The target is a helix-turn-helix domain protein from Staphylococcus that binds the mecA promoter region. Its site for the binder, a nanobody, is a set of helical surfaces and connecting loops with both hydrophobic and charged side chains.

Target sequence: MDRQSFTDLIQTKFKMVRIEAGYTQDTMAQTIGLSKKTLVQIEKERVLPNWTTCISICALFRDSEVLNSTFGCDPLEIVSNNFKKSLCISKPCTNK

Starting nanobody: QVQLQESGGGSVQAGGSLKLSCAASGRTFSDYVVGWFRQAPGQDREFVATIDSDGDTLYADSVKGRFTISRDNAKNTGYLQMNSLKPEDTAVYYCAAWRPTDEPGRRPRKYWGQGTQVTVSS

In silico complex, binder last:
């Protein structure tokens, strides 16, 4: 999965992950280190989340059924494989 | 504290419809998010839909346009109308409910039903 496709998926699933976790927008913004304004814009699909936001979502919401279903594997494996690809180290995710 | 009971599952031919119900007891859940999840054999549990206390809904891409979540707070009951059913929709469907938190670093307790089987034959 390339970086753009990963970022697009995180954007489209962002609100679902927040609702699943049981967080208000304020709580989610505090949890992942965003302003509420930026979070609202991401959820309205007006702004793509930056790379560090995408990593934070995968790390902090690793147990998310939304993310696990979306990637077909552990969300941290997606992040690790994307990073290790640029270092020539990778482990494939199984995308059923 | 909150107990959830699903009903309305069953077998149906592809293209058919079913309506699931999730009755809550022990406490009113009008300020809870109500969610539906499903799990097919050998698969991880999958998010299907949620409805919050304001009636705002979210759907998984796989069900958008075919499934409609709703709630009746007077009856303490959530619903999932499933239309245009496909064999891929075959799963045990679970209702869940939770109250959003304003406390970072803490997750609210989720209450789960026992599940109801939905089987879609081709």
């Amino acid at each position: 999965m390339d970086r753009q496709s990963f970022t697009d998926l995180i954007q489209t699933k962002f609100k679902m992950v927040r609702i699943e976790a049981g967080y208000t927008q304020d709580t989610m913004a505090q949890t992942i280190g965003l302003s509420k304004k930026t979070l609202v814009q991401i959820e309205k699909e007006r702004v793509l989340p930056n790379w560090t936001t995408c990593i934070s979502i995968c790390a902090l919401f690793r147990d998310s059924e939304v993310l696990n279903s979306t990637f077909g594997c552990d969300p941290l494996e997606i992040v690790s494989n994307n990073f290790k690809k640029s270092l020539c180290i990778s482990k494939p995710c199984t995308n059923k | 504290q909150v107990q959830l009971q699903e009903s309305g599952g069953g077998s149906v031919q592809a293209g058919g419809s079913l309506k699931l119900s999730c009755a809550a007891s022990g406490r009113t859940f009008s300020d809870y998010v109500v969610g539906w999840f499903r799990q097919a054999p050998g698969q991880d549990r999958e998010f299907v839909a949620t409805i919050d206390s304001d009636g705002d809904t979210l759907y998984a891409d796989s069900v958008k346009g075919r499934f409609t979540i709703s709630r009746d707070n007077a009856k303490n009951t959530g619903y999932l109308q499933m239309n245009s059913l496909k064999p891929e929709d075959t799963a045990v469907y679970y209702c869940a409910a939770w109250r959003p938190t304003d406390e970072p670093g803490r997750r609210p307790r989720k209450y789960w039903g026992q599940g109801t089987q939905v089987t879609v034959s081709s």

All structures and binding effects described here are computed, not measured. Residues are numbered sequentially along each chain, without an antibody numbering scheme. Every substitution is in the nanobody, and each mutant is compared with the baseline, the best design so far.

At the start, CDR2 faces the target helix bearing Lys15, Met16 and Ile19. CDR3 follows the target's Gly22–Thr24 loop and reaches Thr27 and Phe61, while the framework meets target Lys13, Met16, Glu65 and Val66.

The first mutant combines p.Gly105Ser and p.Pro108Arg in CDR3. Gly105 only grazes target Tyr23 and Thr31, and Pro108 rests against target Gly22. Predicted binding is much weaker, and no reliable bound arrangement emerges. Glycine permits unusual backbone angles and proline restricts them, so either replacement could disturb the loop.

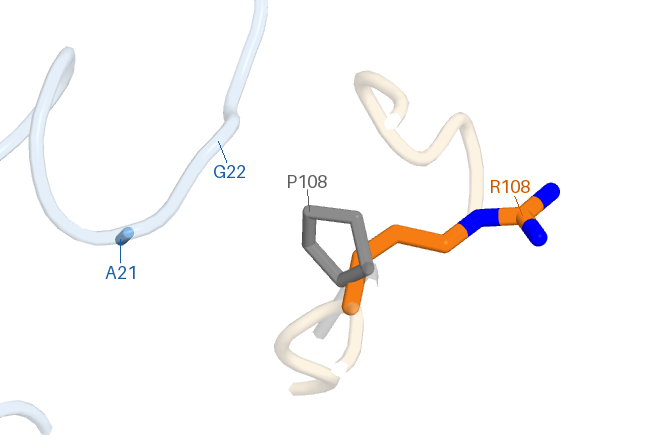
The p.Pro108Arg substitution beside target Ala21 and Gly22, with the old side chain gray, the new one orange and target residues blue. Dashes in these pictures mark polar contacts in a single prediction; a bond that most other predictions lack is treated as absent in the text.

Next, p.Pro108Leu alone replaces the ring lying on target Gly22. The calculation strongly disfavors it and again cannot place the nanobody with confidence. A hydrophobic side chain is evidently not enough here, and proline's compact shape or its hold on the backbone may be what counts.

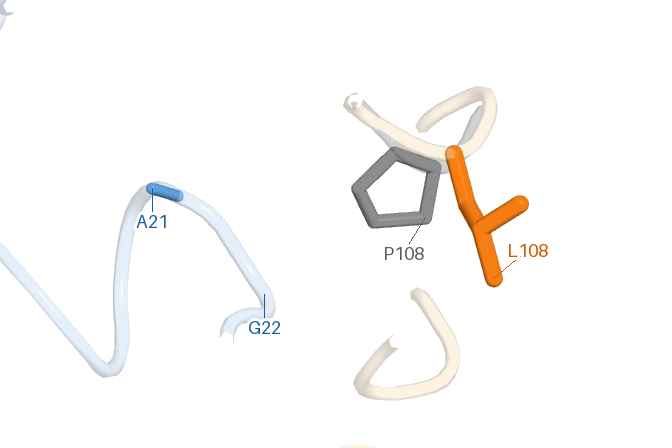
The p.Pro108Leu substitution near target Ala21 and Gly22.

Another CDR3 pair is p.Trp98Ile with p.Asp102Leu. Trp98 packs against target Ile19 and hydrogen-bonds to its backbone, whereas Asp102 just brushes target Thr24 and Thr27. The modelled interaction gets much weaker, with no dependable complex to inspect. Isoleucine lacks both the broad ring and the NH donor of tryptophan, a plausible cause that this pair cannot isolate.

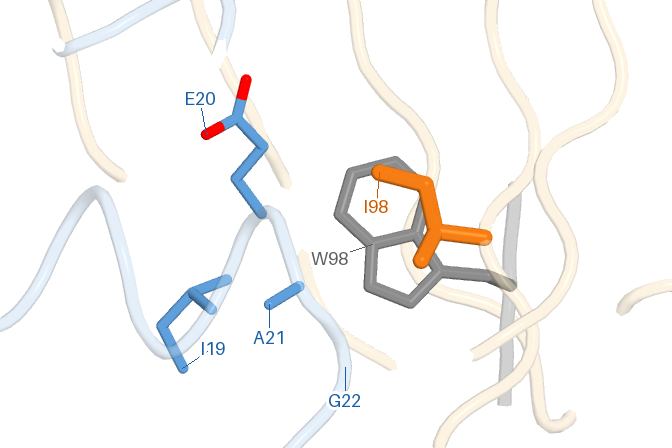
The p.Trp98Ile substitution with target Ile19, Glu20, Ala21 and Gly22.

The substitutions p.Asp52Glu in CDR2 and p.Glu103Leu in CDR3 come together. Asp52 has no lasting contact with the target, and Glu103 skims target Tyr23 and Thr27. Predicted binding is stronger, and both enter the baseline. Longer by one methylene, Glu52 forms a salt bridge with target Lys15 and packs against Ile19. Leu103 hardly meets target Thr27, while nanobody Asp102 gains a hydrogen bond to target Thr24. The new salt bridge is a tempting explanation, but either substitution could be responsible.

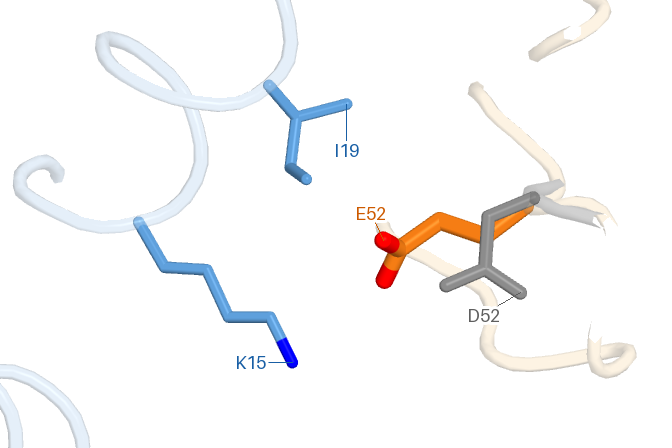
The p.Asp52Glu substitution beside target Lys15 and Ile19.

In CDR3, p.Leu103Val is paired with p.Arg107Lys. Leu103 is peripheral, but Arg107 lies against target Ala21, Tyr23 and Phe61, hydrogen-bonds to the Leu60 backbone and forms a salt bridge with Asp63. This mutant is disfavored by the calculation. Val103 stays marginal, and Lys107 holds no stable contact despite keeping the charge. Framework Phe37 and Arg45 also lose target Glu65, while new contacts appear at target Lys15, Arg18 and Thr24. This redistribution suggests that the nanobody shifts, though the cause cannot be assigned to one substitution.

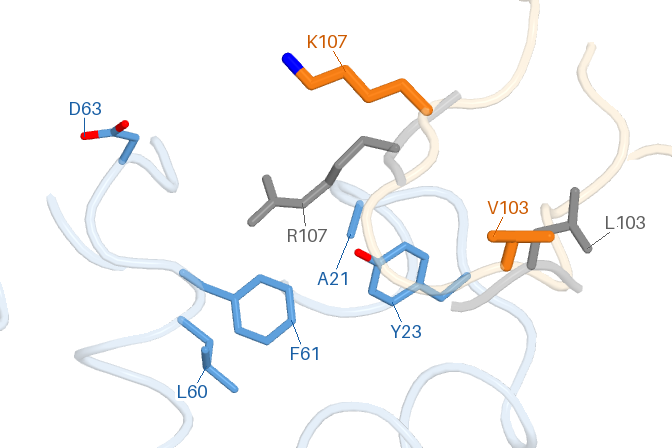
The p.Arg107Lys and p.Leu103Val mutant, with target Ala21, Tyr23, Leu60, Phe61 and Asp63.

The single substitution p.Pro100Leu changes a CDR3 residue that makes only glancing contact with target Gly22 and Thr24. The modelled interaction gets stronger, and Leu100 joins the baseline. It packs against target Ile19, Gly22 and Tyr23, probably because its branched hydrocarbon covers surface that the short proline ring cannot reach.

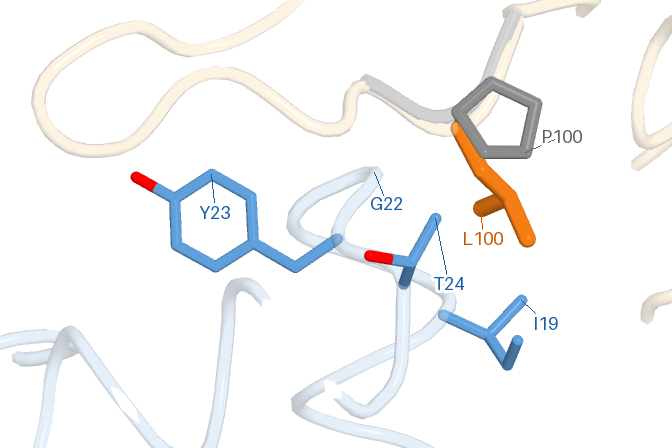
The p.Pro100Leu substitution among target Ile19, Gly22, Tyr23 and Thr24.

With p.Pro108Glu, an acid replaces the proline next to target Gly22. Predicted binding is weaker. Glu108 makes no persistent contact, so the packing is lost without compensation. Basic, hydrophobic and acidic replacements have now all been disfavored, which points to proline's own geometry.

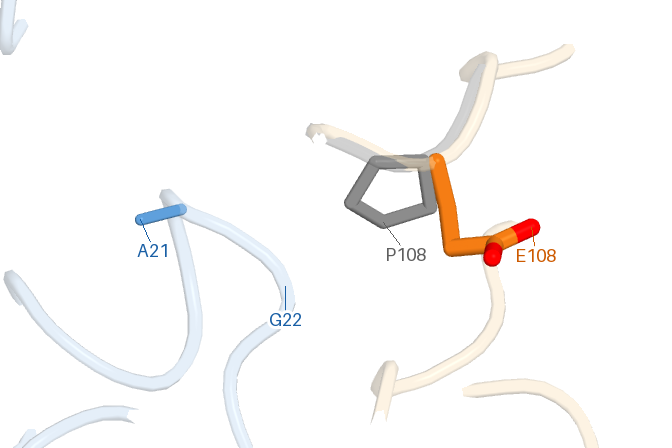
The p.Pro108Glu substitution near target Ala21 and Gly22.

The reversion p.Glu52Asp shortens the side chain that pairs with target Lys15 and lies against Ile19. Predicted binding is essentially unchanged, and the baseline keeps Glu52. Asp52 loses both contacts, so they seem to add little in this background. The earlier gain may therefore owe more to p.Glu103Leu, although the contacts of Leu103 do not explain why.

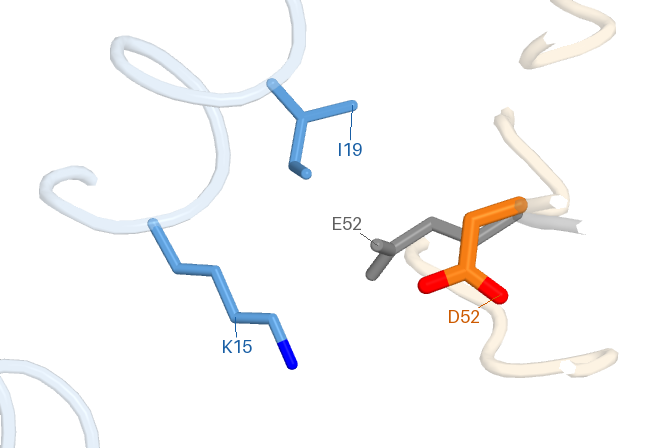
The p.Glu52Asp substitution beside target Lys15 and Ile19.

The next mutant carries p.Thr101Ser and p.Asp102Leu in CDR3. The Thr101 backbone hydrogen-bonds to the backbone of target Gly22 and Thr24 and also to Thr27, and the residue packs against Tyr23. In this baseline, Asp102 merely grazes target Thr24 and Thr27. The calculation favors the pair, and both are carried forward.

Ser101 keeps these contacts except the bond to Thr24, and Leu102 remains peripheral. Elsewhere, Leu100 gains packing on target Thr24 and the Gly105 backbone bonds to target Thr31, while Arg107 leaves target Ala21. The benefit may come from the loop settling differently. Leu102's acceptance here also makes p.Trp98Ile the likelier cause of the earlier loss.

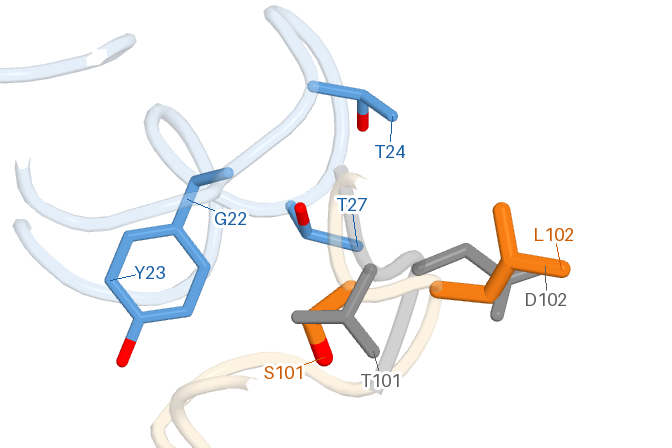
The p.Thr101Ser and p.Asp102Leu mutant, with target Gly22, Tyr23, Thr24 and Thr27.

In CDR2, p.Asp56Ser replaces an acid that forms a salt bridge with target Lys15. The modelled interaction stays about the same, and Asp56 is retained. Ser56 has no regular partner on the target. Glu52 remains available to Lys15, so the two acids may be partly redundant.

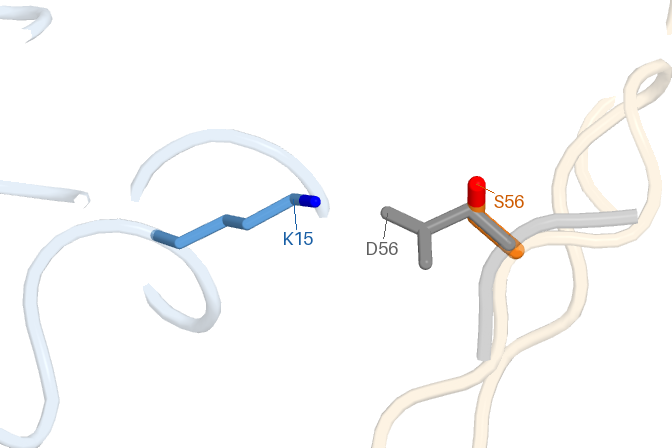
The p.Asp56Ser substitution near target Lys15.

Now p.Leu100Met accompanies p.Arg107Gly. Leu100 covers target Ile19, Gly22, Tyr23 and Thr24, while Arg107 engages target Tyr23, Leu60, Phe61 and Asp63. Predicted binding hardly changes, and the baseline stands. Met100 keeps the loop contacts but loses Ile19, as do nanobody Val33 and Trp98 in their packing. Gly107 offers only a backbone hydrogen bond to target Tyr23. Arginine's extensive network is thus dispensable here, so its loss is a doubtful explanation for the Lys107 result. Methionine might compensate, or glycine might suit the loop better than lysine.

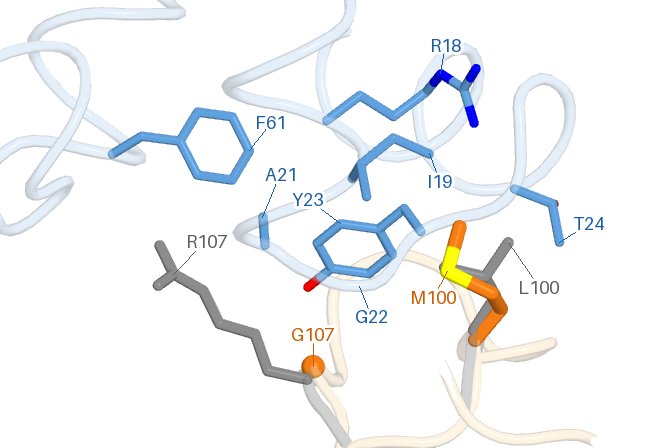
The p.Leu100Met and p.Arg107Gly mutant, with target residues including Ile19, Gly22, Tyr23, Thr24 and Phe61.

The substitution p.Leu100Asp alters the same side chain spanning target Ile19 and the Gly22–Thr24 loop. The modelled interaction gets far weaker, and the nanobody's position becomes uncertain. A short carboxylate is costly to strip of water and probably cannot replace the nonpolar cover of leucine or methionine.

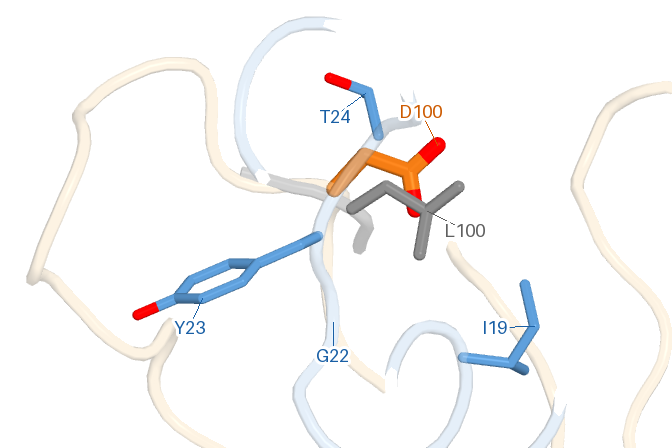
The p.Leu100Asp substitution among target Ile19, Gly22, Tyr23 and Thr24.

With p.Leu103Ile, an isomer replaces a residue that lightly touches target Tyr23 and Thr27. The calculation is indifferent, so Leu103 stays. Ile103 is just as peripheral, although the Gly105 backbone gains a hydrogen bond to target Tyr23. Branching probably matters little with so little packing.

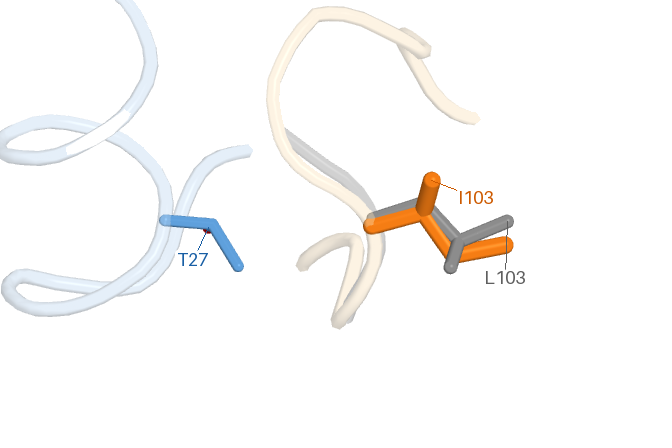
The p.Leu103Ile substitution near target Thr27.

A further mutant joins p.Val33Pro in CDR1 to p.Tyr59Phe in CDR2. Val33 packs against target Ile19, and Tyr59 scarcely reaches target Met16. Predicted binding is much weaker, and no trustworthy complex forms. Proline removes a backbone NH and could distort the strand facing Ile19, though the lost tyrosine hydroxyl cannot be excluded as a cause.

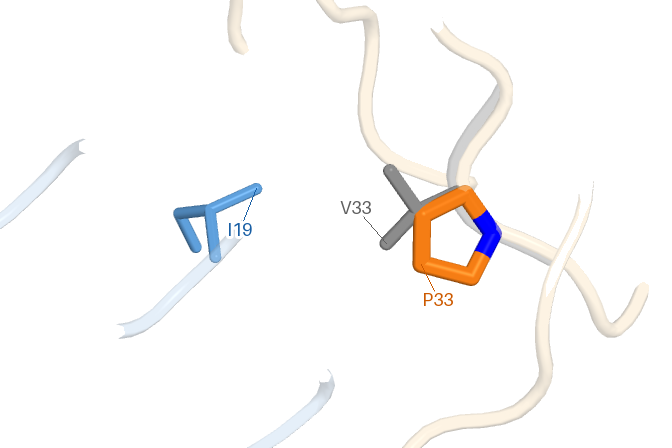
The p.Val33Pro substitution beside target Ile19.

Next come p.Leu58Asn in CDR2 and p.Ser101Lys in CDR3. Leu58 lies across target Lys15, Met16 and Ile19, while Ser101 packs against target Tyr23 and makes backbone hydrogen bonds to Gly22 and Thr27. The modelled interaction gets weaker. Asn58 retains only Met16, and Lys101 keeps the hydrogen bonds but loses Tyr23. Nanobody Pro104, Gly105 and Arg106 lose contacts with target Thr27, Thr31 and Tyr23, respectively, although others form elsewhere. Poorer packing at either substituted position could account for the result.

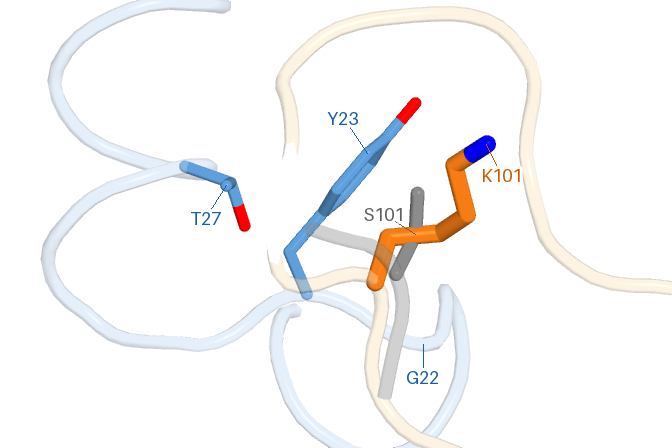
The p.Ser101Lys substitution with target Gly22, Tyr23 and Thr27.

The combination of p.Val33Ser and p.Leu58Asn changes two neighbors of target Ile19, with Leu58 also touching Lys15 and Met16. It is strongly disfavored by the calculation. Ser33 has no sustained contact, and Asn58 only skims the helix. Leu100 also loses target Ile19 and Tyr23, and Trp98 loses its packing on target Glu20. Making both positions polar probably loosens a shared hydrophobic cluster.

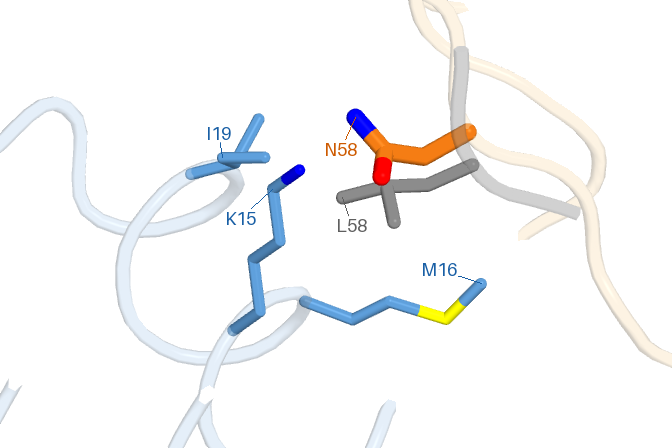
The p.Leu58Asn substitution with target Lys15, Met16 and Ile19.

The best design overall carries p.Asp52Glu, p.Pro100Leu, p.Thr101Ser, p.Asp102Leu and p.Glu103Leu. Its predicted binding is much stronger than that of the starting nanobody, and its interface is modelled with confidence.

Final nanobody: QVQLQESGGGSVQAGGSLKLSCAASGRTFSDYVVGWFRQAPGQDREFVATIESDGDTLYADSVKGRFTISRDNAKNTGYLQMNSLKPEDTAVYYCAAWRLSLLPGRRPRKYWGQGTQVTVSS

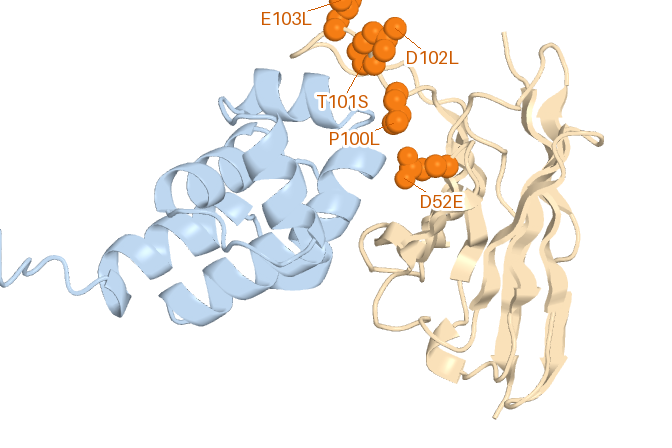
The final complex, with the target pale blue, the nanobody pale orange and side chains that differ from the start as orange spheres.

Against this target, the predictions favor hydrophobic cover over Ile19 and the adjoining Gly22–Thr24 loop. On the nanobody, this means a sizeable nonpolar residue at position 100, with leucine the best supported. It also means keeping Val33, Leu58 and Trp98, although the evidence for these comes from paired substitutions. Along the target loop, the calculations prefer proline at nanobody position 108 and a small residue at 101 whose backbone bonds to target Gly22 and Thr27. Leucine is accommodated at the peripheral positions 102 and 103.

The framework contacts with target Lys13, Met16, Glu65 and Val66 persist but are not tested directly. The salt bridges from Glu52, Asp56 and Arg107 each appear expendable in at least one mutant. What the predictions advise against is an acid at position 100, replacement of Pro108, and polar or backbone-distorting substitutions in the nonpolar cluster around target Ile19.